The binding site on this cytoplasmic protein from Hyphomicrobiales poses a mixed chemical problem. Aromatic side chains and exposed loop backbone lie among acidic and basic groups, so a binder must cover nonpolar surface without leaving polar atoms buried and unpaired.

Target sequence: MNRQELERAQSHSVHNRAELETSRRCGCFHCESVFTASAVLHWTDRSRVQGEWTALCPSCGIDSVIGDAAGFGMSPVFLREMKDRWFGSGRA

Starting nanobody (VHH): QLQLQESGPGLVKPSETLSLTCTVSGGSISSEYYSWGWIRQPPGKGLEWIGHILHDGSTFYNPSLENRVTISVDTSKNQFSLKLSSVTAADTAVYYCARVRRFYFLPSGDREYYRGQGTLVTVSS

Modelled complex:
Amino acid sequence: MNRQELERAQSHSVHNRAELETSRRCGCFHCESVFTASAVLHWTDRSRVQGEWTALCPSCGIDSVIGDAAGFGMSPVFLREMKDRWFGSGRA
Amino acid sequence: QLQLQESGPGLVKPSETLSLTCTVSGGSISSEYYSWGWIRQPPGKGLEWIGHILHDGSTFYNPSLENRVTISVDTSKNQFSLKLSSVTAADTAVYYCARVRRFYFLPSGDREYYRGQGTLVTVSS
């Protein structure tokens, strides 16, 4: 994926409850787990309307969840490329 | 400038508890914009996340480790810690502490992890 595609995909990880609830599969690009929207137990940004709440991953608790209704398949390659872009090696 | 420094024993005997501390300077561990965690890299393998703790004390652990791992915070010392119980040779790795930024507070474009230099922990008799 190019830089613009990686950034567009990331924009679907915030304020995304409505989109996740219309998705068949959701994926976390931090821990690379895949699940359905019903597995999401924790939401943040709750001062906004409910459909604009932001999911926290049920496994790792990071706000890095994308649903396939965003137009991205939840493949291992997609989640790994996203992980490398957003959670790749930190400074040492 | 933010700095993360791992400290703790480099050698741990099998079946004992691995214990590491991360000292944070140049930023507050109590910030709601960040969570704090641990990752490791076994020799010749990729990075594996261990877990993290949110500013409210909520913890999330890698399911493969979750019954052996505890992450805790000491806000008075601006430190957080890792305890991994019942270690085996498979737990030999370079361990890194890390700061994780939440995306919904993200200004455009930058990485979510900031991690320390890492410390090698060897599990051996």

All structures and outcomes here are computed predictions, plausible but untested by experiment. Numbering is sequential along each chain, rather than by an antibody scheme. Mutations are always in the binder, and each variant is compared with the parent sequence, the best design so far, which changes only where stated.

## Variant 1

Problem: What does G109A/Y114F do in CDR3?

Solution: Predicted binding is essentially unchanged. Alanine grazes target R85, as glycine did, while phenylalanine loses tyrosine's faint contact with target R91. Both positions appear peripheral.

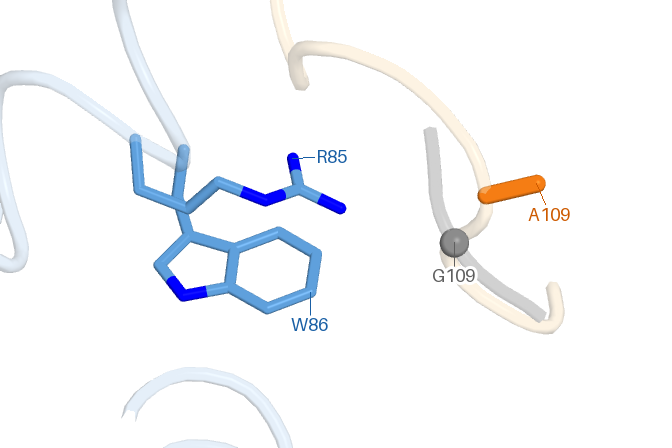
G109A near target R85 and W86, with the old side chain gray, the new one orange and target residues blue. Each close-up shows one of several predicted models, with close polar atoms joined by dashes; the text follows the consensus of the predictions, so the two can differ.

## Variant 2

Problem: How does F60N/Y104A, removing rings from CDR2 and CDR3, fare?

Solution: It is predicted to bind more weakly. Binder F60 rests against target C60 and G61, whereas binder Y104 only brushes target D63. Lost F60 packing is the likelier cause, but neither mutation is isolated and the variant cannot be placed reliably.

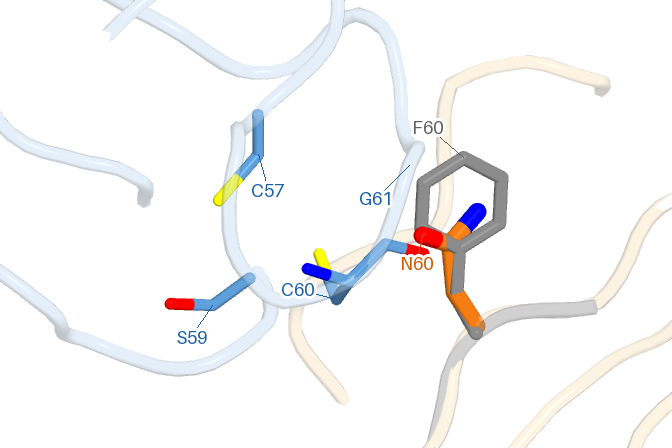
F60N overlaid on the parent pose, with target C57, S59, C60 and G61.

## Variant 3

Problem: What follows from L54D/R111G, in CDR2 and CDR3?

Solution: Predicted binding is much weaker, with no dependable pose. In the parent, L54 skims target G61 and R111 lies near the like-charged target R91. Burying aspartate or loosening the loop with glycine could outweigh any relief of repulsion.

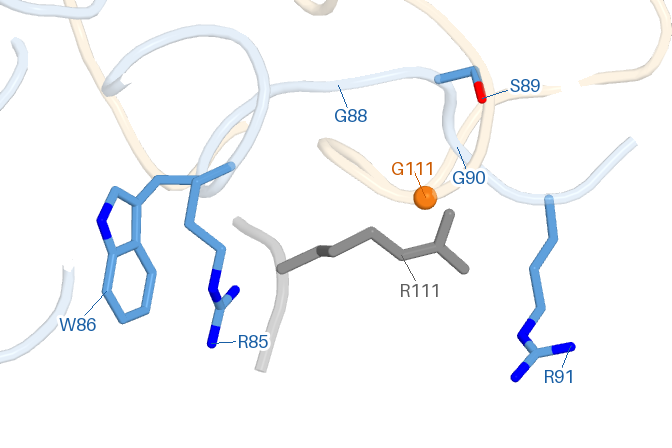
R111G overlaid on the parent pose, near target R85, W86 and R91.

## Variant 4

Problem: Does L106Y in CDR3 make a difference?

Solution: The mutation is predicted to be neutral. Leucine hardly reaches target Q10 and W86, and tyrosine finds no lasting partner, so little interface changes.

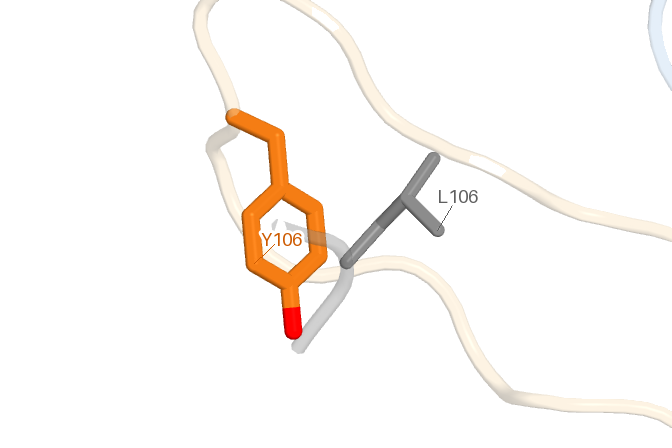
L106Y, with the old binder overlaid on the new pose and no target residue close enough to draw.

## Variant 5

Problem: What happens with F60Q/R111I?

Solution: Predicted binding is reduced, and the pose is uncertain. Isoleucine removes a positive charge near target R91, but glutamine replaces the ring covering target C60 and G61, which may matter more.

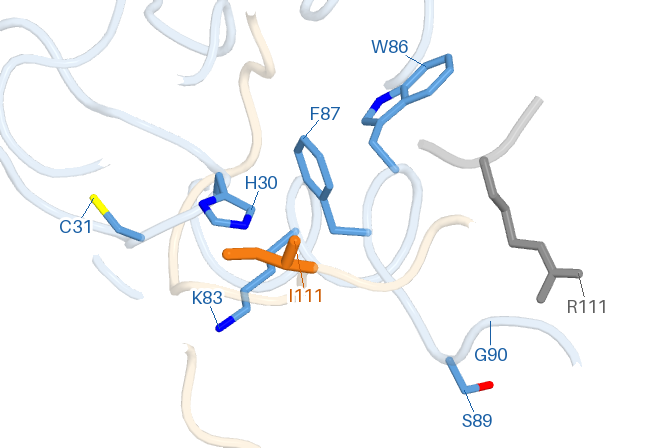
R111I overlaid on the parent pose, near target H30, W86 and F87.

## Variant 6

Problem: How does H52I in CDR2 affect the interface?

Solution: It is predicted to be deleterious. Histidine hydrogen-bonds to the backbone of target C60 and lies against G61 and I62. Isoleucine's side chain offers neither a hydrogen bond nor a flat ring, a possible explanation with no trustworthy pose to confirm it.

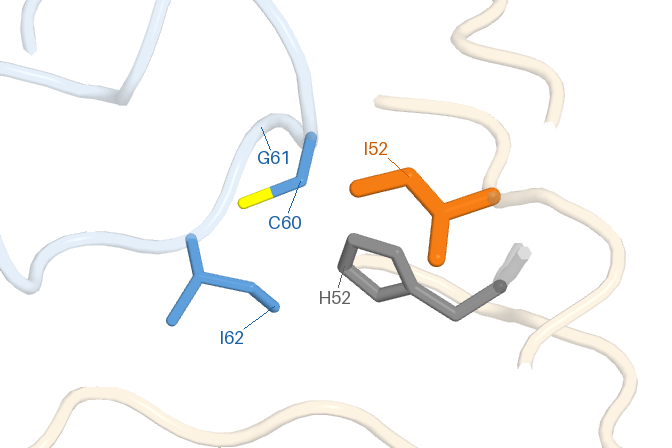
H52I beside target C60, G61 and I62.

## Variant 7

Problem: What is the effect of F60Y/Y104G?

Solution: This variant is predicted to bind worse, and its placement is unresolved. The added hydroxyl may fit poorly against target C60 and G61, or glycine may make CDR3 too flexible.

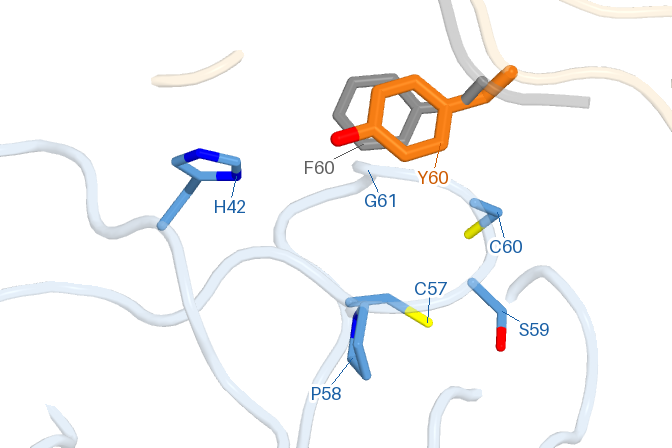
F60Y with target H42 and the loop from C57 to G61.

## Variant 8

Problem: What does adding a hydroxyl through F103Y do in CDR3?

Solution: Predicted binding is weaker. Phenylalanine contacts target Q10 and D63, and its backbone hydrogen-bonds to D63. The hydroxyl may crowd this spot or lack a partner, though the new geometry is uncertain.

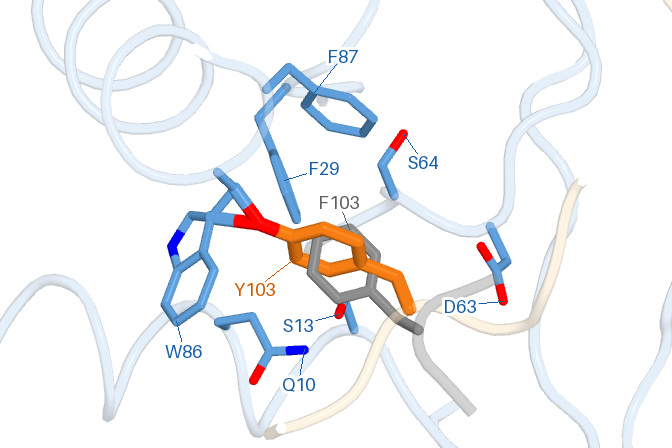
F103Y among target Q10, F29, D63, W86 and F87.

## Variant 9

Problem: How does the CDR3 pair D110E/R111N compare?

Solution: Predicted binding stays about the same. Position 110 still only grazes target W86. Asparagine removes the like charge near target R91, and binder Y104 gains contact with target V14, without evident net benefit.

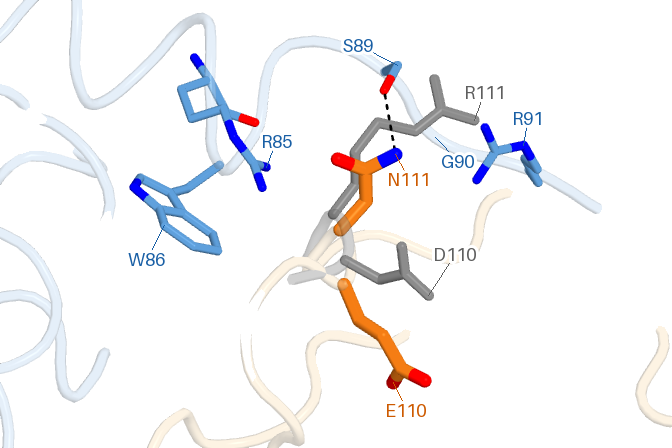
D110E/R111N near target R85, W86 and R91.

## Variant 10

Problem: What comes of moving a side-chain branch with L106I?

Solution: Predicted binding is improved, and this becomes the parent sequence. Isoleucine loses leucine's marginal contacts, but binder R102 now meets target D63, while binder Y104 touches target V14 and hydrogen-bonds to target T44. The effect seems indirect, perhaps through the shape of CDR3.

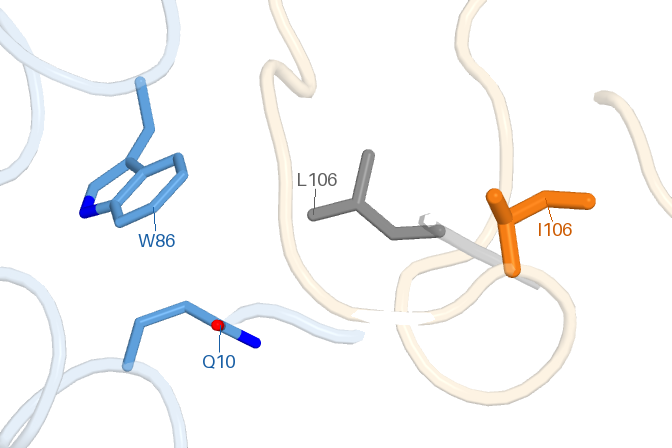
L106I with target Q10 and W86.

## Variant 11

Problem: How does the new parent respond to F103P?

Solution: The variant is predicted to bind far more weakly and has no reliable pose. Binder F103 now nestles among target Q10, F29, D63, W86 and F87. Proline removes the aromatic ring and the backbone NH, probably disrupting both this packing and the hydrogen bond to D63.

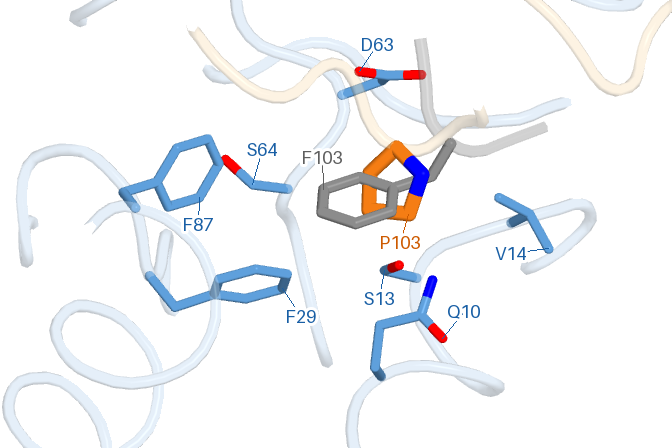
F103P among target Q10, F29, D63 and F87.

## Variant 12

Problem: What does F60I, a swap between hydrophobic residues, do?

Solution: Predicted binding is greatly reduced. Phenylalanine lies along target S59, C60 and G61, while isoleucine cannot be positioned with confidence. This stretch of loop seems to need a flat ring, beyond hydrophobicity alone.

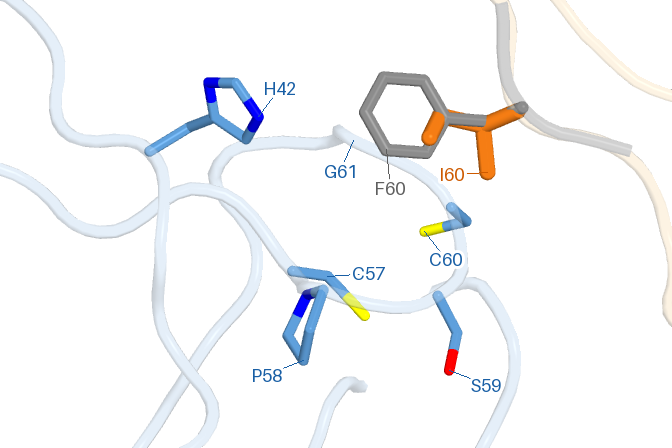
F60I overlaid on the parent pose, with target H42, S59, C60 and G61.

## Variant 13

Problem: What happens when R102S shortens a CDR3 side chain?

Solution: It is predicted to bind worse. Serine hydrogen-bonds to target D63 but gives up arginine's packing against target L56 and D63. The binder shifts and its F103 loses target Q10 and F29, suggesting that arginine helps seat the loop.

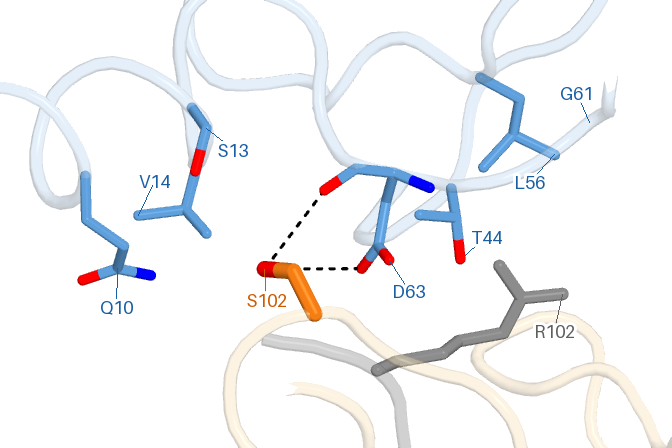
R102S near target T44, L56 and D63.

## Variant 14

Problem: How does D110L/Y114R fare in CDR3?

Solution: The pair is predicted to be deleterious. Leucine forfeits the salt bridge that D110 makes with target R85 in this parent, and position 114 remains unengaged. Binder R111 gains a salt bridge to target D63, apparently too little to offset this and the contacts lost by binder W49, R102 and Y104.

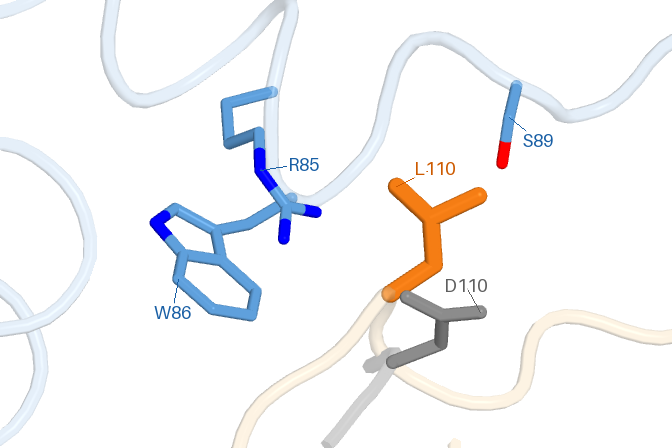
D110L beside target R85, W86 and S89.

## Variant 15

Problem: What do two tyrosines, H52Y/R102Y, bring?

Solution: Predicted binding is weaker, with no well-defined pose. Histidine's hydrogen bond to target C60 and arginine's packing against target L56 and D63 are both at stake, so either mutation could be responsible.

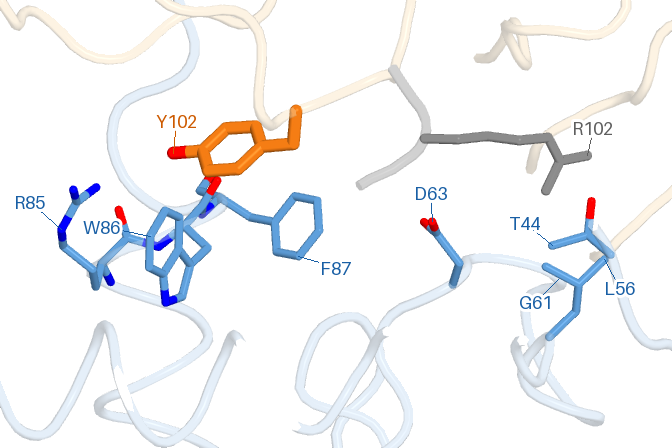
R102Y overlaid on the parent pose, near target T44, L56 and D63.

## Variant 16

Problem: What results from enlarging one residue and trimming another in H52W/Y104A?

Solution: It is predicted to bind much more tightly and becomes the parent sequence. Tryptophan gives up the hydrogen bond to target C60 but covers target H30 as well as I62. Alanine trades tyrosine's contacts with target V14, T44 and D45 for T54, keeping the backbone hydrogen bond to target D63. Broader aromatic packing may explain the gain, but neither mutation is tested alone.

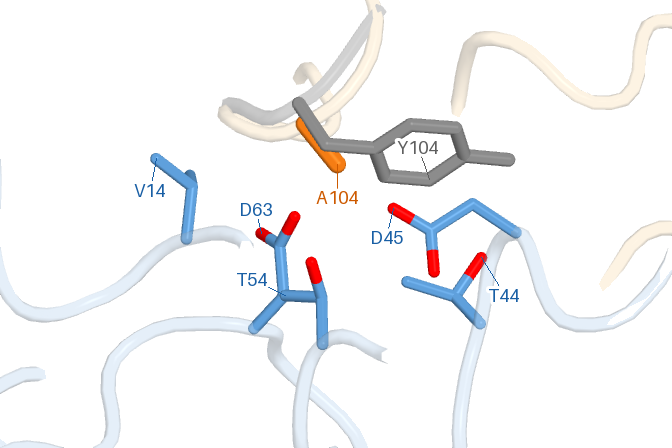
Y104A with target V14, T44, D45, T54 and D63.

## Variant 17

Problem: What does E112A/Y113I do in CDR3?

Solution: Predicted binding is stronger, and both mutations are kept. Both positions still contact target F87, and alanine makes a backbone hydrogen bond with target W86. Binder W52 takes over from tyrosine in hydrogen-bonding to target H30, while binder R102 gains a hydrogen bond to target T44 and a salt bridge with target D45. The smaller side chains may let the interface settle differently.

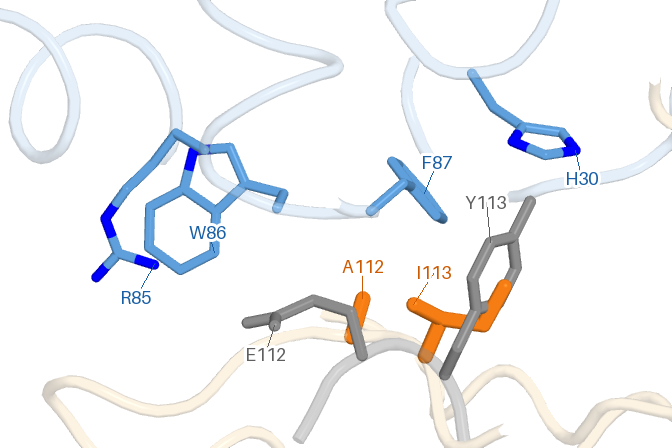
E112A/Y113I beside target H30, R85, W86 and F87.

## What the target asks of a binder

The best design is variant 17, carrying H52W/Y104A/L106I/E112A/Y113I, and it is predicted to bind far better than the start.

Final sequence: QLQLQESGPGLVKPSETLSLTCTVSGGSISSEYYSWGWIRQPPGKGLEWIGWILHDGSTFYNPSLENRVTISVDTSKNQFSLKLSSVTAADTAVYYCARVRRFAFIPSGDRAIYRGQGTLVTVSS

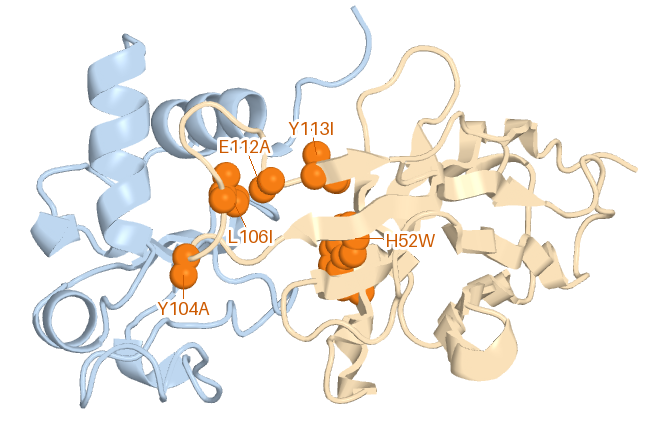
The final complex, with the target pale blue, the binder pale orange and side chains that differ from the start as orange spheres.

The predictions favor an aromatic core on the binder: F60 against target C60 and G61, F103 among target Q10, F29, W86 and F87, and W52 over target H30 and I62. Around it, they favor a long, positive R102 near target D45 and D63, and backbone hydrogen bonds to target D63, R85 and W86. Isoleucine is preferred at binder position 106, apparently indirectly, while A104, A112 and I113, like W52, are supported only in combination.

The clearest changes to avoid are isoleucine at 52 or 60, serine at 102, and proline or tyrosine at 103. Paired mutations also argue, less directly, against polar residues at 60, L54D/R111G and D110L/Y114R.